# Editing an antibody Fv against human USP19

The target was human ubiquitin carboxyl-terminal hydrolase 19 (USP19).

Target sequence: LAFVKNDSYEKGPDSVVVHVYVKEICRDTSRVLFREQDFTLIFQTRDGNFLRLHPGCGPHTTFRWQVKLRNLIEPEQCTFCFTASRIDICLRKRQSQRWGGLE

Starting Fv, with its heavy (H:) and light (L:) chains each numbered sequentially: VH: QVQLVQSGAEVKKPGASVKVSCKASGYTFTDYRIHWVRQAPGQGLEWMGRINPSGGSTKYAPRLQDRVTMTRDTSTSTVYMELSSLRSEDTAVYYCARDEIVGATEVYYFDYWGQGTTVTVSS VL: DVVMTQSPLSLPVTLGQPASISCKSSQSLVYSDGNTYLNWFQQRPGQSPRRLIYKVSNRDSGVPDRFSGSGSGTDFTLKISRVEAEDVGVYYCMQGTHWPYTFGQGTRLEIK

Co-folded model of the target and the binder:
Amino acid sequence: LAFVKNDSYEKGPDSVVVHVYVKEICRDTSRVLFREQDFTLIFQTRDGNFLRLHPGCGPHTTFRWQVKLRNLIEPEQCTFCFTASRIDICLRKRQSQRWGGLE
Amino acid sequence: QVQLVQSGAEVKKPGASVKVSCKASGYTFTDYRIHWVRQAPGQGLEWMGRINPSGGSTKYAPRLQDRVTMTRDTSTSTVYMELSSLRSEDTAVYYCARDEIVGATEVYYFDYWGQGTTVTVSS
Amino acid sequence: DVVMTQSPLSLPVTLGQPASISCKSSQSLVYSDGNTYLNWFQQRPGQSPRRLIYKVSNRDSGVPDRFSGSGSGTDFTLKISRVEAEDVGVYYCMQGTHWPYTFGQGTRLEIK
């Protein structure tokens, strides 16, 4: 679907934090779906800079970004938060081990 | 396409137990939670609990937690709901329903429902 | 438990006319993430419930645009702009914000 600017880092032995740099997320229609070894960010946005990079898309367009993860997570212990400037995703690792990368 | 197919109708006596199955197809079974909701004749809907098939974790309505057990079999993509010590007020249609897992928040659900299983408890 | 109160409980409507169903909760349904987890379900005669509206105002896939939801806090409304014969059934609101999850009593919509 869309390429989103992102980064990630490991936060201690149990968590991976992912930042997605899209502004003005429509909270009512946006969410993150977590599965055992992937997540899918589903969102709508009014971020003009983001929308200009996706011709034919607008504020009512639903974007999807799916990431296949290097290791297993606990879906029911993951969280996400929409801020003014980005989306923060916290993945709870199933096993306390270093991943060395998100994917 | 997503389907949830439930086992057939049951007639039980007070004090017995009933075990209703819900077989999932058309999606990855371990990616979604399964909830159970019942509807007594002429009444509204009552949420009973849910199970996450990936690890088998459960959460039950406080009113029923002493009597309800939910299990799953990932090899057959099937969830089971067992209700024990049956009473006449347990007479109802029992539905399974699917929801998405959106992390620690358990508030986004019920996009697909099973056809319902009638359980009748009579003396 | 959060009590969800619907009104009216019985709603006879002439075909082609609008319908409006109220749902009130005994507590605010605004969750700590800022979202409001108020959902609407339709149960046609002899069928399983079907999700119509999630998070107050978002129509589910395949739901006609004559259905709309609105409200905030503790007061919510489902509207049907032009009732059609296929809309006959019982409509439930449901809250997913507070443990345990609870439904309204239902509103039976009929064609008069």
């Amino acid at each position: 679907l869309a390429f989103v600017k992102n980064d990630s880092y490991e936060k201690g032995p149990d968590s991976v934090v992912v930042h997605v740099y899209v502004k003005e997320i429509c909270r009512d229609t946006s969410r993150v779906l977590f599965r055992e070894q992937d997540f899918t960010l589903i969102f709508q946005t009014r971020d003009g800079n983001f929308l200009r990079l996706h011709p034919g898309c607008g504020p009512h367009t639903t974007f999807r970004w799916q990431v296949k993860l290097r290791n297993l997570i606990e879906p029911e212990q993951c969280t996400f938060c929409f801020t003014a400037s980005r989306i923060d995703i916290c993945l709870r690792k199933r096993q306390s081990q270093r991943w060395g990368g998100l994917e | 396409q997503v389907q949830l197919v439930q086992s057939g109708a049951e007639v039980k006596k007070p004090g017995a137990s009933v075990k209703v199955s819900c077989k999932a197809s058309g999606y990855t079974f371990t990616d979604y939670r399964i909830h159970w909701v019942r509807q007594a004749p002429g009444q509204g809907l009552e949420w009973m609990g849910r199970i996450n098939p990936s690890g088998g974790s459960t959460k039950y309505a406080p009113r029923l937690q002493d009597r309800v057990t939910m299990t799953r079999d990932t090899s057959t993509s099937t969830v089971y709901m067992e209700l024990s010590s049956l009473r006449s007020e347990d007479t109802a249609v029992y539905y399974c329903a699917r929801d998405e897992i959106v992390g620690a928040t358990e508030v986004y659900y019920f996009d697909y429902w099973g056809q319902g299983t009638t359980v009748t408890v009579s003396s | 438990d959060v009590v969800m109160t619907q009104s009216p409980l019985s709603l006879p409507v002439t075909l082609g006319q609008p319908a409006s169903i109220s749902c009130k909760s005994s507590q605010s349904l605004v969750y700590s993430d800022g979202n409001t987890y108020l959902n609407w379900f339709q149960q046609r005669p002899g069928q399983s419930p079907r999700r119509l509206i999630y998070k107050v105002s978002n129509r589910d896939s395949g739901v006609p645009d004559r259905f709309s939801g609105s409200g905030s806090g503790t007061d919510f409304t489902l509207k049907i702009s032009r009732v059609e014969a296929e809309d006959v059934g019982v409509y439930y609101c449901m809250q997913g914000t507070h443990w345990p999850y609870t439904f309204g009593q239902g509103t039976r919509l009929e064609i008069k």

Nothing was measured in the lab; all structures and effects on binding are a model's predictions.

## Variant 1

H:p.Arg33Tyr/H:p.Ala104Thr/H:p.Thr105Tyr scored just as poorly as the starting design, which remained the current lead. The edits replaced a positive charge in CDR-H1 with an aromatic ring and enlarged two neighbouring CDR-H3 residues. Neither Fv could be placed reliably on the target, so there were no contacts to compare.

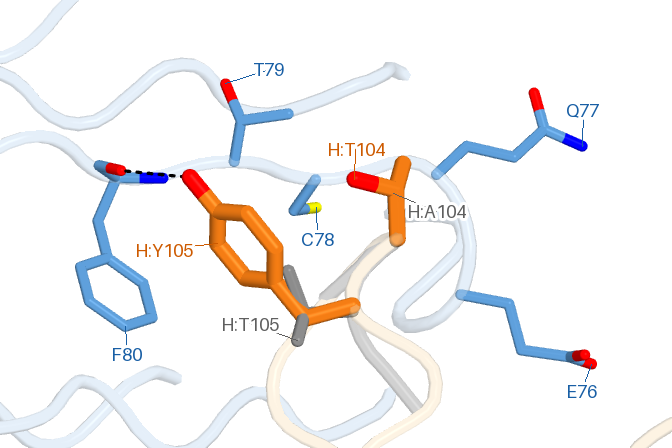
H:p.Ala104Thr/H:p.Thr105Tyr beside target Glu76 to Phe80, with old side chains in gray, new ones in orange and target residues in blue. Only one of the repeated predictions is pictured each time, with dashes for its possible hydrogen bonds; the description keeps to bonds found in a majority of the models.

## Variant 2

H:p.Arg33Tyr/L:p.Tyr31His/L:p.Ser32Tyr left predicted binding about unchanged, and the starting design stayed in place. This time the CDR-H1 tyrosine came with a rearrangement of ring side chains in CDR-L1. The position of the Fv was still too uncertain to interpret.

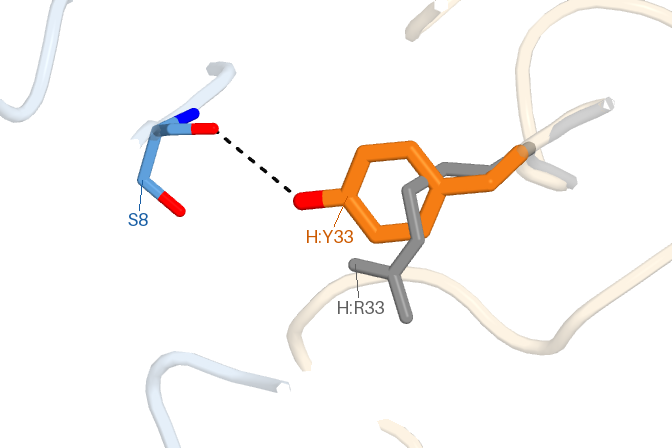
H:p.Arg33Tyr near target Ser8, with the old binder laid onto the new pose.

## Variant 3

H:p.Arg33Tyr/L:p.Lys55Arg/L:p.Asn58His was predicted to bind better and became the current lead. A credible binding mode emerged, with H:Tyr33 resting against target Glu76. In CDR-L2, L:Arg55 and L:His58 both lay against target Asp28, and the arginine hydrogen-bonded to its backbone, despite sitting near the like charge of target Arg31.

The tyrosine had not been enough in the earlier combinations. Contact with two separate patches may have settled the Fv, but no single edit could be credited.

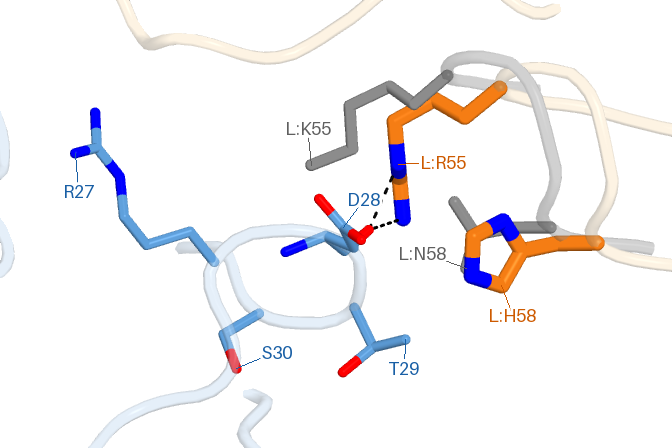
L:p.Lys55Arg/L:p.Asn58His beside target Arg27, Asp28, Thr29 and Ser30.

## Variant 4

H:p.Tyr33Lys/H:p.Val102Met/H:p.Gly103Thr/H:p.Ala104Arg scored far below the current lead and had no reliable placement. Before the edits, H:Ala104 had made backbone-to-backbone hydrogen bonds with target Glu76 and Cys78, while H:Val102 and H:Gly103 had grazed the surface around target Phe34.

Backbone pairing needs a close approach, which three larger side chains could plausibly have blocked. Losing the H:Tyr33 ring from target Glu76 may also have mattered.

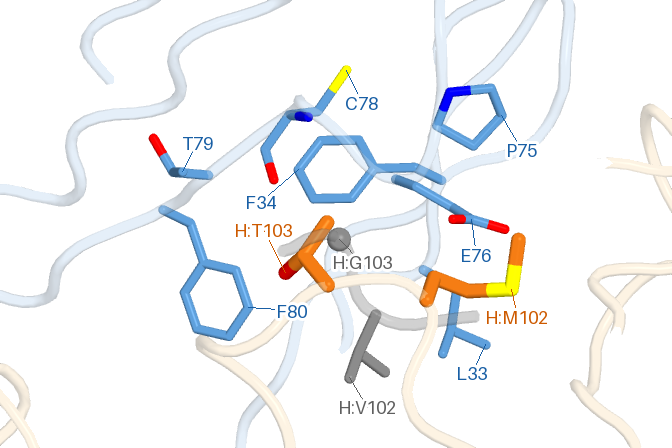
H:p.Gly103Thr/H:p.Val102Met among target residues including Leu33, Phe34, Pro75, Glu76 and Phe80.

## Variant 5

With H:p.Ala104Pro/L:p.Arg55Lys/L:p.His58Asn, the Fv was predicted to bind far worse, and its position became uncertain. Proline has no amide hydrogen to donate and restricts the backbone, so it probably suited the pairing of H:Ala104 with target Glu76 and Cys78 poorly. However, both CDR-L2 residues on target Asp28 reverted at the same time, which left the cause open.

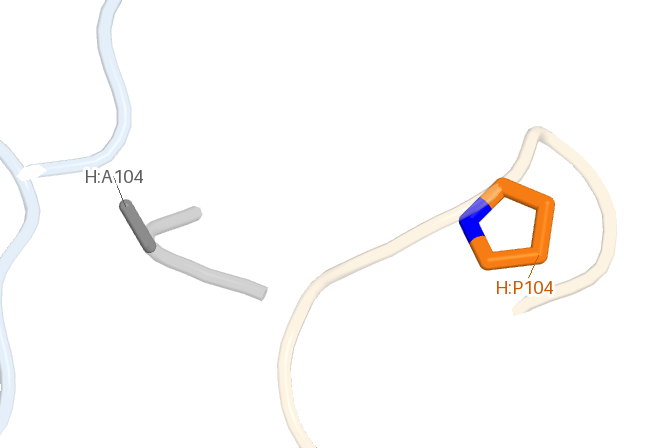
H:p.Ala104Pro with the old binder laid onto the new pose and no target residue near enough to draw.

## Variant 6

H:p.Thr30Asp/L:p.Arg55Lys/L:p.His58Asn scored far below the current lead, without a trustworthy binding mode. H:Thr30 had made no lasting target contact, so the aspartate displaced no obvious interaction. The added negative charge, the removal of L:Arg55 and L:His58 from target Asp28, or both could have been responsible.

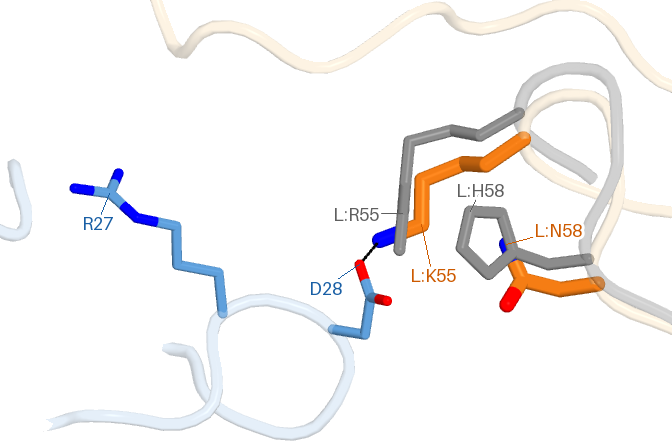
L:p.Arg55Lys/L:p.His58Asn near target Arg27 and Asp28, with the old binder superposed on the new pose.

## Variant 7

L:p.Arg55Lys/L:p.His58Asn/L:p.His98Gln/L:p.Trp99Phe scored above the current lead and replaced it. L:Lys55 kept the arginine's contacts with target Asp28, added a hydrogen bond to the backbone of target Arg27 and avoided the close approach to target Arg31. L:Asn58 hydrogen-bonded to the backbone of target Asp28, where histidine had only packed. Elsewhere, H:Glu106 no longer sat close to the like charge of target Glu76.

The same CDR-L2 reversions had been part of two large losses, which suggested that the CDR-L3 edits helped here. Neither CDR-L3 position touched the target consistently before or after, so any such effect was presumably indirect.

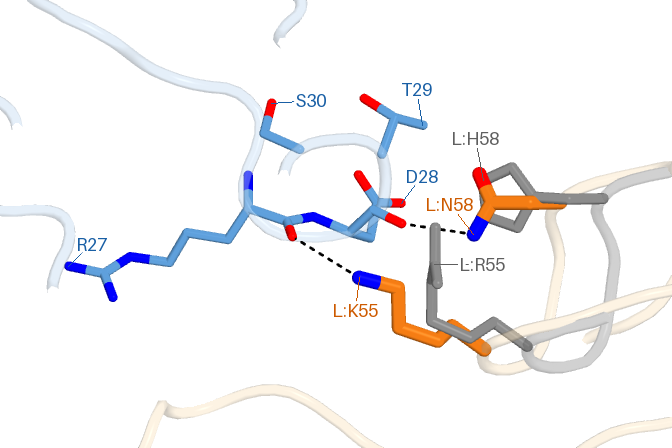
L:p.Arg55Lys/L:p.His58Asn alongside target Arg27 to Ser30.

## Variant 8

Predicted binding was far worse for H:p.Asn52His/L:p.Gln98His/L:p.Phe99Trp, which could not be placed with confidence. H:Asn52 in CDR-H2 had touched target Glu76 and hydrogen-bonded to it. A compact amide is a good donor to a carboxylate, and the bulkier histidine may not have matched its geometry. Undoing both CDR-L3 edits could have contributed too.

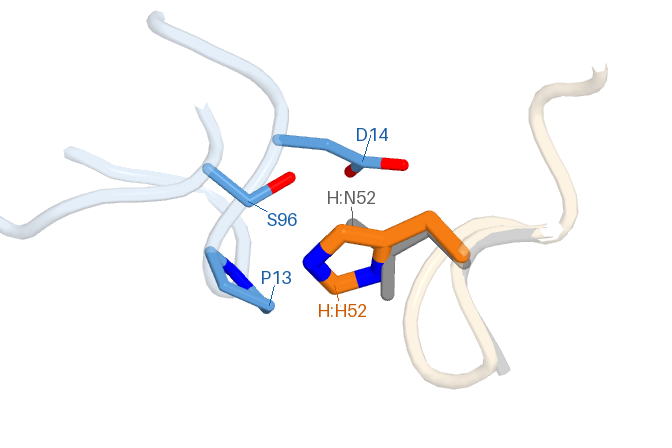
H:p.Asn52His near target Pro13, Asp14 and Ser96, with the old binder overlaid on the new pose.

## Variant 9

H:p.Thr105Phe/L:p.Gln98His/L:p.Phe99Trp scored far below the current lead and lost its defined binding mode. None of the three old residues had a persistent target contact, so contacts did not explain the result. A large ring next to H:Ala104 might have disturbed the loop, but its effect could not be separated from the CDR-L3 reversions.

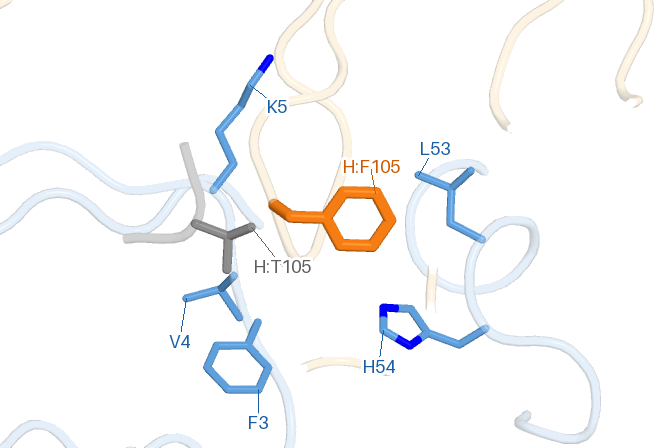
H:p.Thr105Phe near target Phe3, Val4, Lys5, Leu53 and His54, with the old binder laid onto the new pose.

## Variant 10

L:p.Asn35Phe/L:p.Gln98His was predicted to bind slightly better, and both edits were carried forward. In CDR-L1, L:Asn35 had touched target Arg27 and hydrogen-bonded to its backbone, whereas phenylalanine kept only the packing. Hydrogen bonds to the target backbone also disappeared between H:Ala104 and Glu76, L:Lys55 and Arg27, and L:Asn58 and Asp28.

Aromatic rings often sit well against arginine, but the contacts did not clearly account for the small gain. L:Gln98 appeared dispensable.

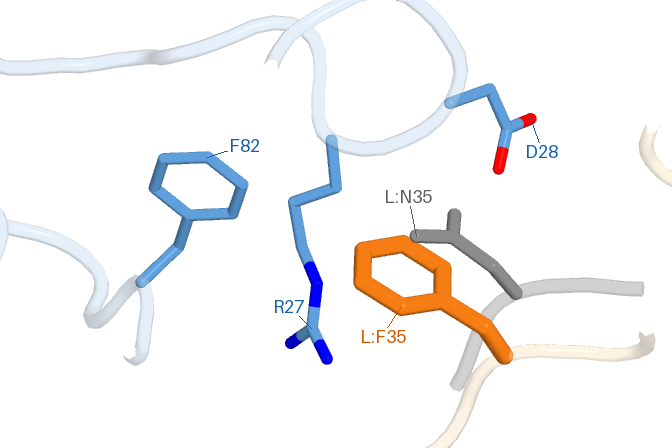
L:p.Asn35Phe beside target Arg27, Asp28 and Phe82.

## Variant 11

L:p.Phe35Asn/L:p.Asn58Arg/L:p.Phe99Trp scored below the current lead. The restored L:Asn35 hydrogen-bonded to the backbone of target Arg27 and Asp28. L:Arg58 leaned on target Thr29, which the asparagine had only brushed, and L:Trp99 had no stable contact.

The added contacts therefore did not explain the decline. The long, charged arginine may have suited this loop poorly, or the tryptophan may have carried an indirect cost.

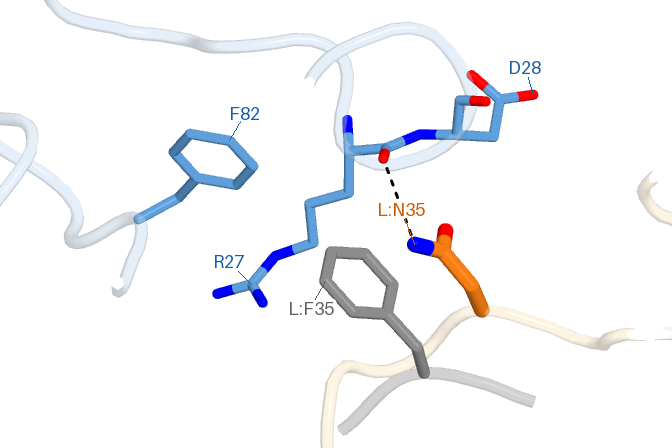
L:p.Phe35Asn with target Arg27, Asp28 and Phe82.

## Variant 12

The Fv carrying H:p.Ala104Tyr/L:p.Phe35Asn/L:p.Phe99Trp was predicted to bind far worse and had no dependable pose. H:Ala104 had fitted against target Gln77 while pairing with the backbone of target Cys78. Variant 11 had kept a defined pose with the same two light-chain reversions, so the tyrosine was the likelier cause, probably through its bulk.

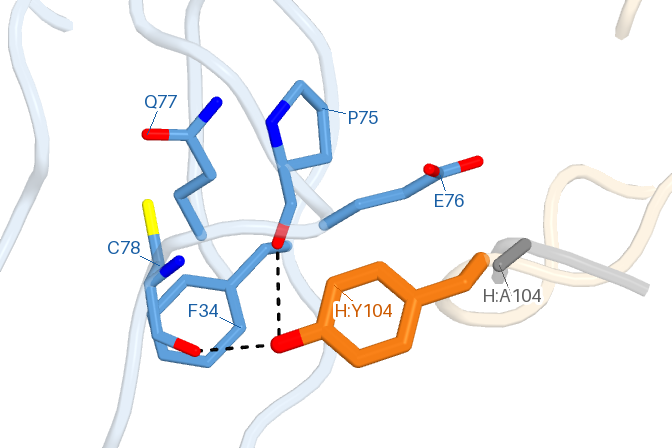
H:p.Ala104Tyr near target Phe34 and Pro75 to Cys78, with the old binder superposed on the new pose.

## Variant 13

L:p.Phe35Asn/L:p.Thr97Ser/L:p.Phe99Tyr scored about level with the current lead and was not kept. L:Asn35 retained the packing on target Arg27 and bonded to the backbone there and at Asp28, while neither edited CDR-L3 residue engaged the target steadily.

H:Tyr33 and H:Ala104 gained hydrogen bonds with target Glu76, as did L:Asn58 with target Asp28. However, H:Arg50 lost its salt bridge to target Glu76, and these changes may have cancelled out.

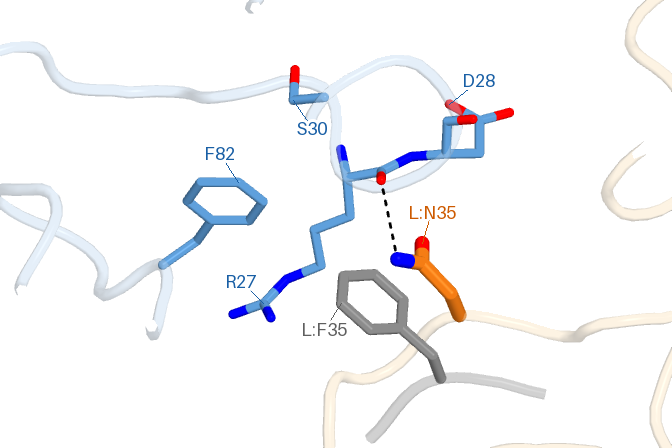
L:p.Phe35Asn next to target Arg27, Asp28, Ser30 and Phe82.

## Variant 14

H:p.Glu106Pro/L:p.Phe35Asn was predicted to bind better and took over as the current lead. H:Glu106 had held a negative charge near target Glu76, and proline removed it without forming a lasting contact of its own. L:Asn35 only skimmed target Arg27. H:Ala104 regained its backbone bond with target Glu76, L:Lys55 bonded to the backbone of target Arg27 again, and L:Asn58 settled against target Asp28.

Restoring L:Asn35 had brought no gain in variants 11 to 13, which pointed to the proline, although it was never tested alone. It may have relieved repulsion, stiffened CDR-H3, or both.

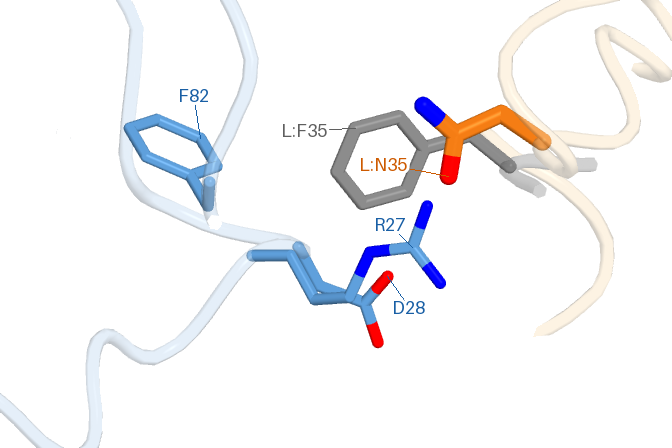
L:p.Phe35Asn shown with target Arg27, Asp28 and Phe82.

## Variant 15

H:p.Ile101Phe/H:p.Pro106Glu/L:p.Phe99Trp scored far below the current lead, and its placement was unreliable. H:Ile101 had paired its backbone with target Phe34 while its side chain lay against target Pro75. A wider, rigid ring may have been unable to preserve both contacts. The returning glutamate and tryptophan could have added to the loss.

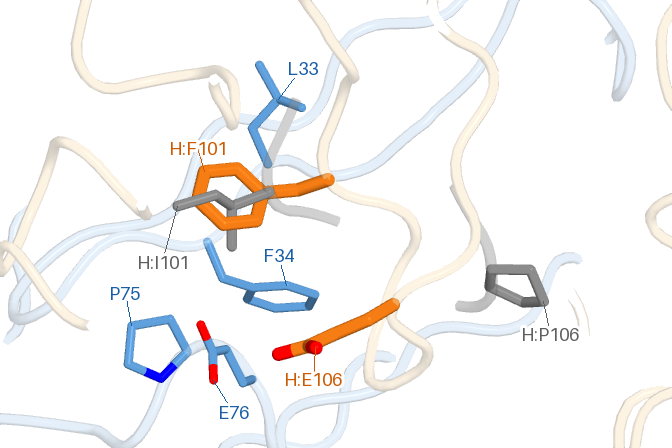
H:p.Ile101Phe/H:p.Pro106Glu beside target Leu33, Phe34, Pro75 and Glu76.

## Variant 16

H:p.Pro106Glu/L:p.Asn35Tyr/L:p.Phe99Trp was predicted to bind only slightly worse. L:Tyr35 replaced a faint contact with packing and hydrogen bonds to target Arg27, including its backbone. H:Glu106 again sat near target Glu76, and the hydrogen bond from L:Lys55 moved along the target backbone from Arg27 to Asp28.

The tyrosine may have partly offset the two reversions. Since variant 15 shared them, this milder result also cast more suspicion on H:Phe101.

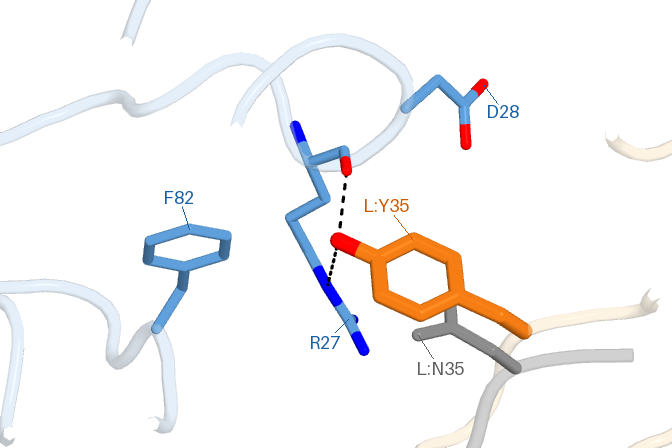
L:p.Asn35Tyr beside target Arg27, Asp28 and Phe82.

## Variant 17

With H:p.Pro106Glu/L:p.Asn58Tyr/L:p.Phe99Trp, the design scored far below the current lead. L:Asn58 had simply rested on target Asp28, whereas tyrosine also hydrogen-bonded to it and reached target Thr29. The charge conflict at H:Glu106 and the shift of L:Lys55 both recurred.

Those features were shared with variant 16, so the contacts did not explain the much larger drop. A bulky ring seemed less welcome at this CDR-L2 position than in CDR-L1.

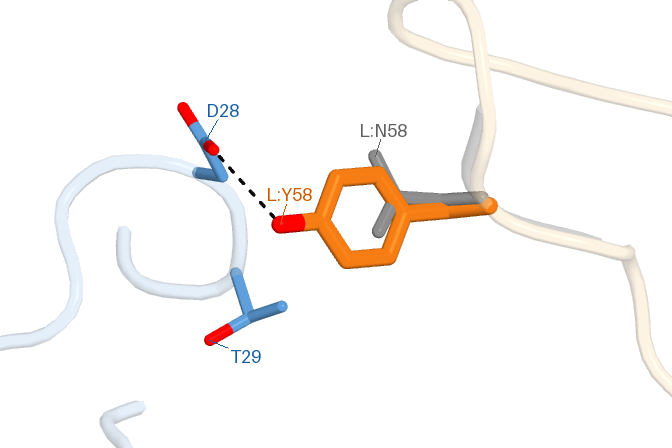
L:p.Asn58Tyr near target Asp28 and Thr29, with the old binder overlaid on the new pose.

## Variant 18

H:p.Val102Leu/H:p.Pro106Glu/L:p.Phe99Trp was predicted to bind worse, leaving the current lead unchanged. H:Leu102 lay against target Arg31 as valine had, so the extra carbon found no new partner. H:Glu106 again approached target Glu76.

In the light chain, L:Asn35 gained a bond to the backbone of target Arg27, L:Lys55 switched to that of Asp28, and L:Asn58 lost its packing. The reversions might have accounted for the decline without any harm from leucine.

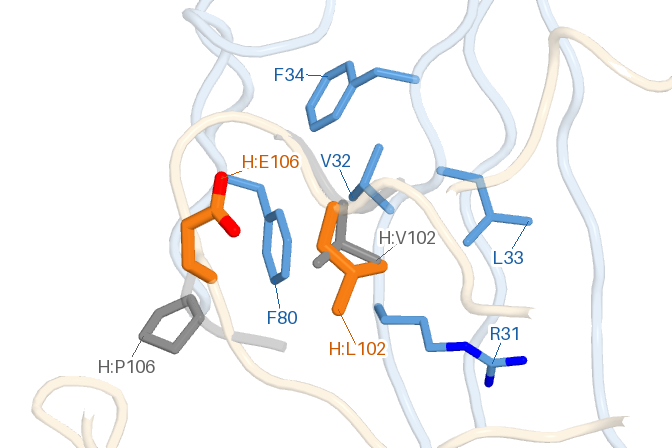
H:p.Val102Leu/H:p.Pro106Glu with target Arg31 to Phe34 and Phe80.

## The best design and what the predictions favor

Variant 14 was the best overall. It carried H:p.Arg33Tyr/H:p.Glu106Pro/L:p.Trp99Phe and was predicted to bind far better than the start, although confidence in its interface was only moderate.

Final sequence: VH: QVQLVQSGAEVKKPGASVKVSCKASGYTFTDYYIHWVRQAPGQGLEWMGRINPSGGSTKYAPRLQDRVTMTRDTSTSTVYMELSSLRSEDTAVYYCARDEIVGATPVYYFDYWGQGTTVTVSS VL: DVVMTQSPLSLPVTLGQPASISCKSSQSLVYSDGNTYLNWFQQRPGQSPRRLIYKVSNRDSGVPDRFSGSGSGTDFTLKISRVEAEDVGVYYCMQGTHFPYTFGQGTRLEIK

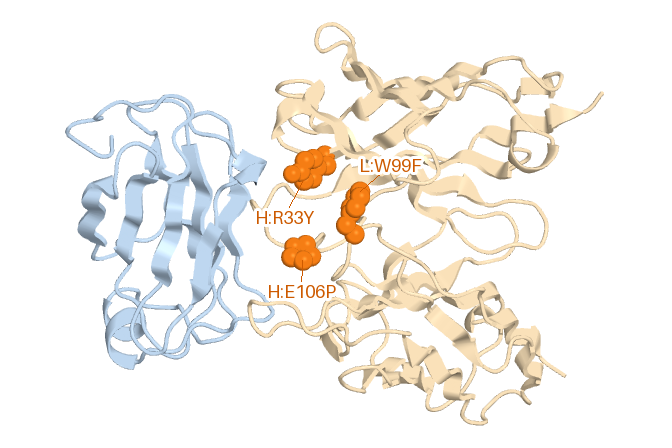
The whole final complex, with the target in pale blue, the binder in pale orange and side chains that differ from the start as orange spheres.

The predictions favored surrounding target Glu76 with complementary side chains: an aromatic ring at H:Tyr33, a positive charge at H:Arg50, and small hydrogen-bond donors at H:Asn52 and H:Ser57. Neutral H:Pro106 was preferred to a glutamate near that acid.

In CDR-H3, they favored aliphatic or small residues, apparently so that the backbones could meet. H:Ile101 paired with target Phe34, and H:Ala104 with target Glu76 and Cys78. Target Arg31 took a salt bridge from H:Glu100 and packing from H:Val102 and H:Tyr108.

At target Arg27 and Asp28, the favored arrangement used L:Asp33, L:Lys55 and a compact L:Asn58, while aromatic replacements for L:Asn35 seemed tolerated. L:Phe99 made no steady contact, yet every variant that restored tryptophan scored lower.

Because edits always came in groups, the things to avoid remain inferences. The predictions argued against an acid near target Glu76, added bulk at H:Asn52, H:Ile101 or L:Asn58, and a larger residue or proline in place of H:Ala104.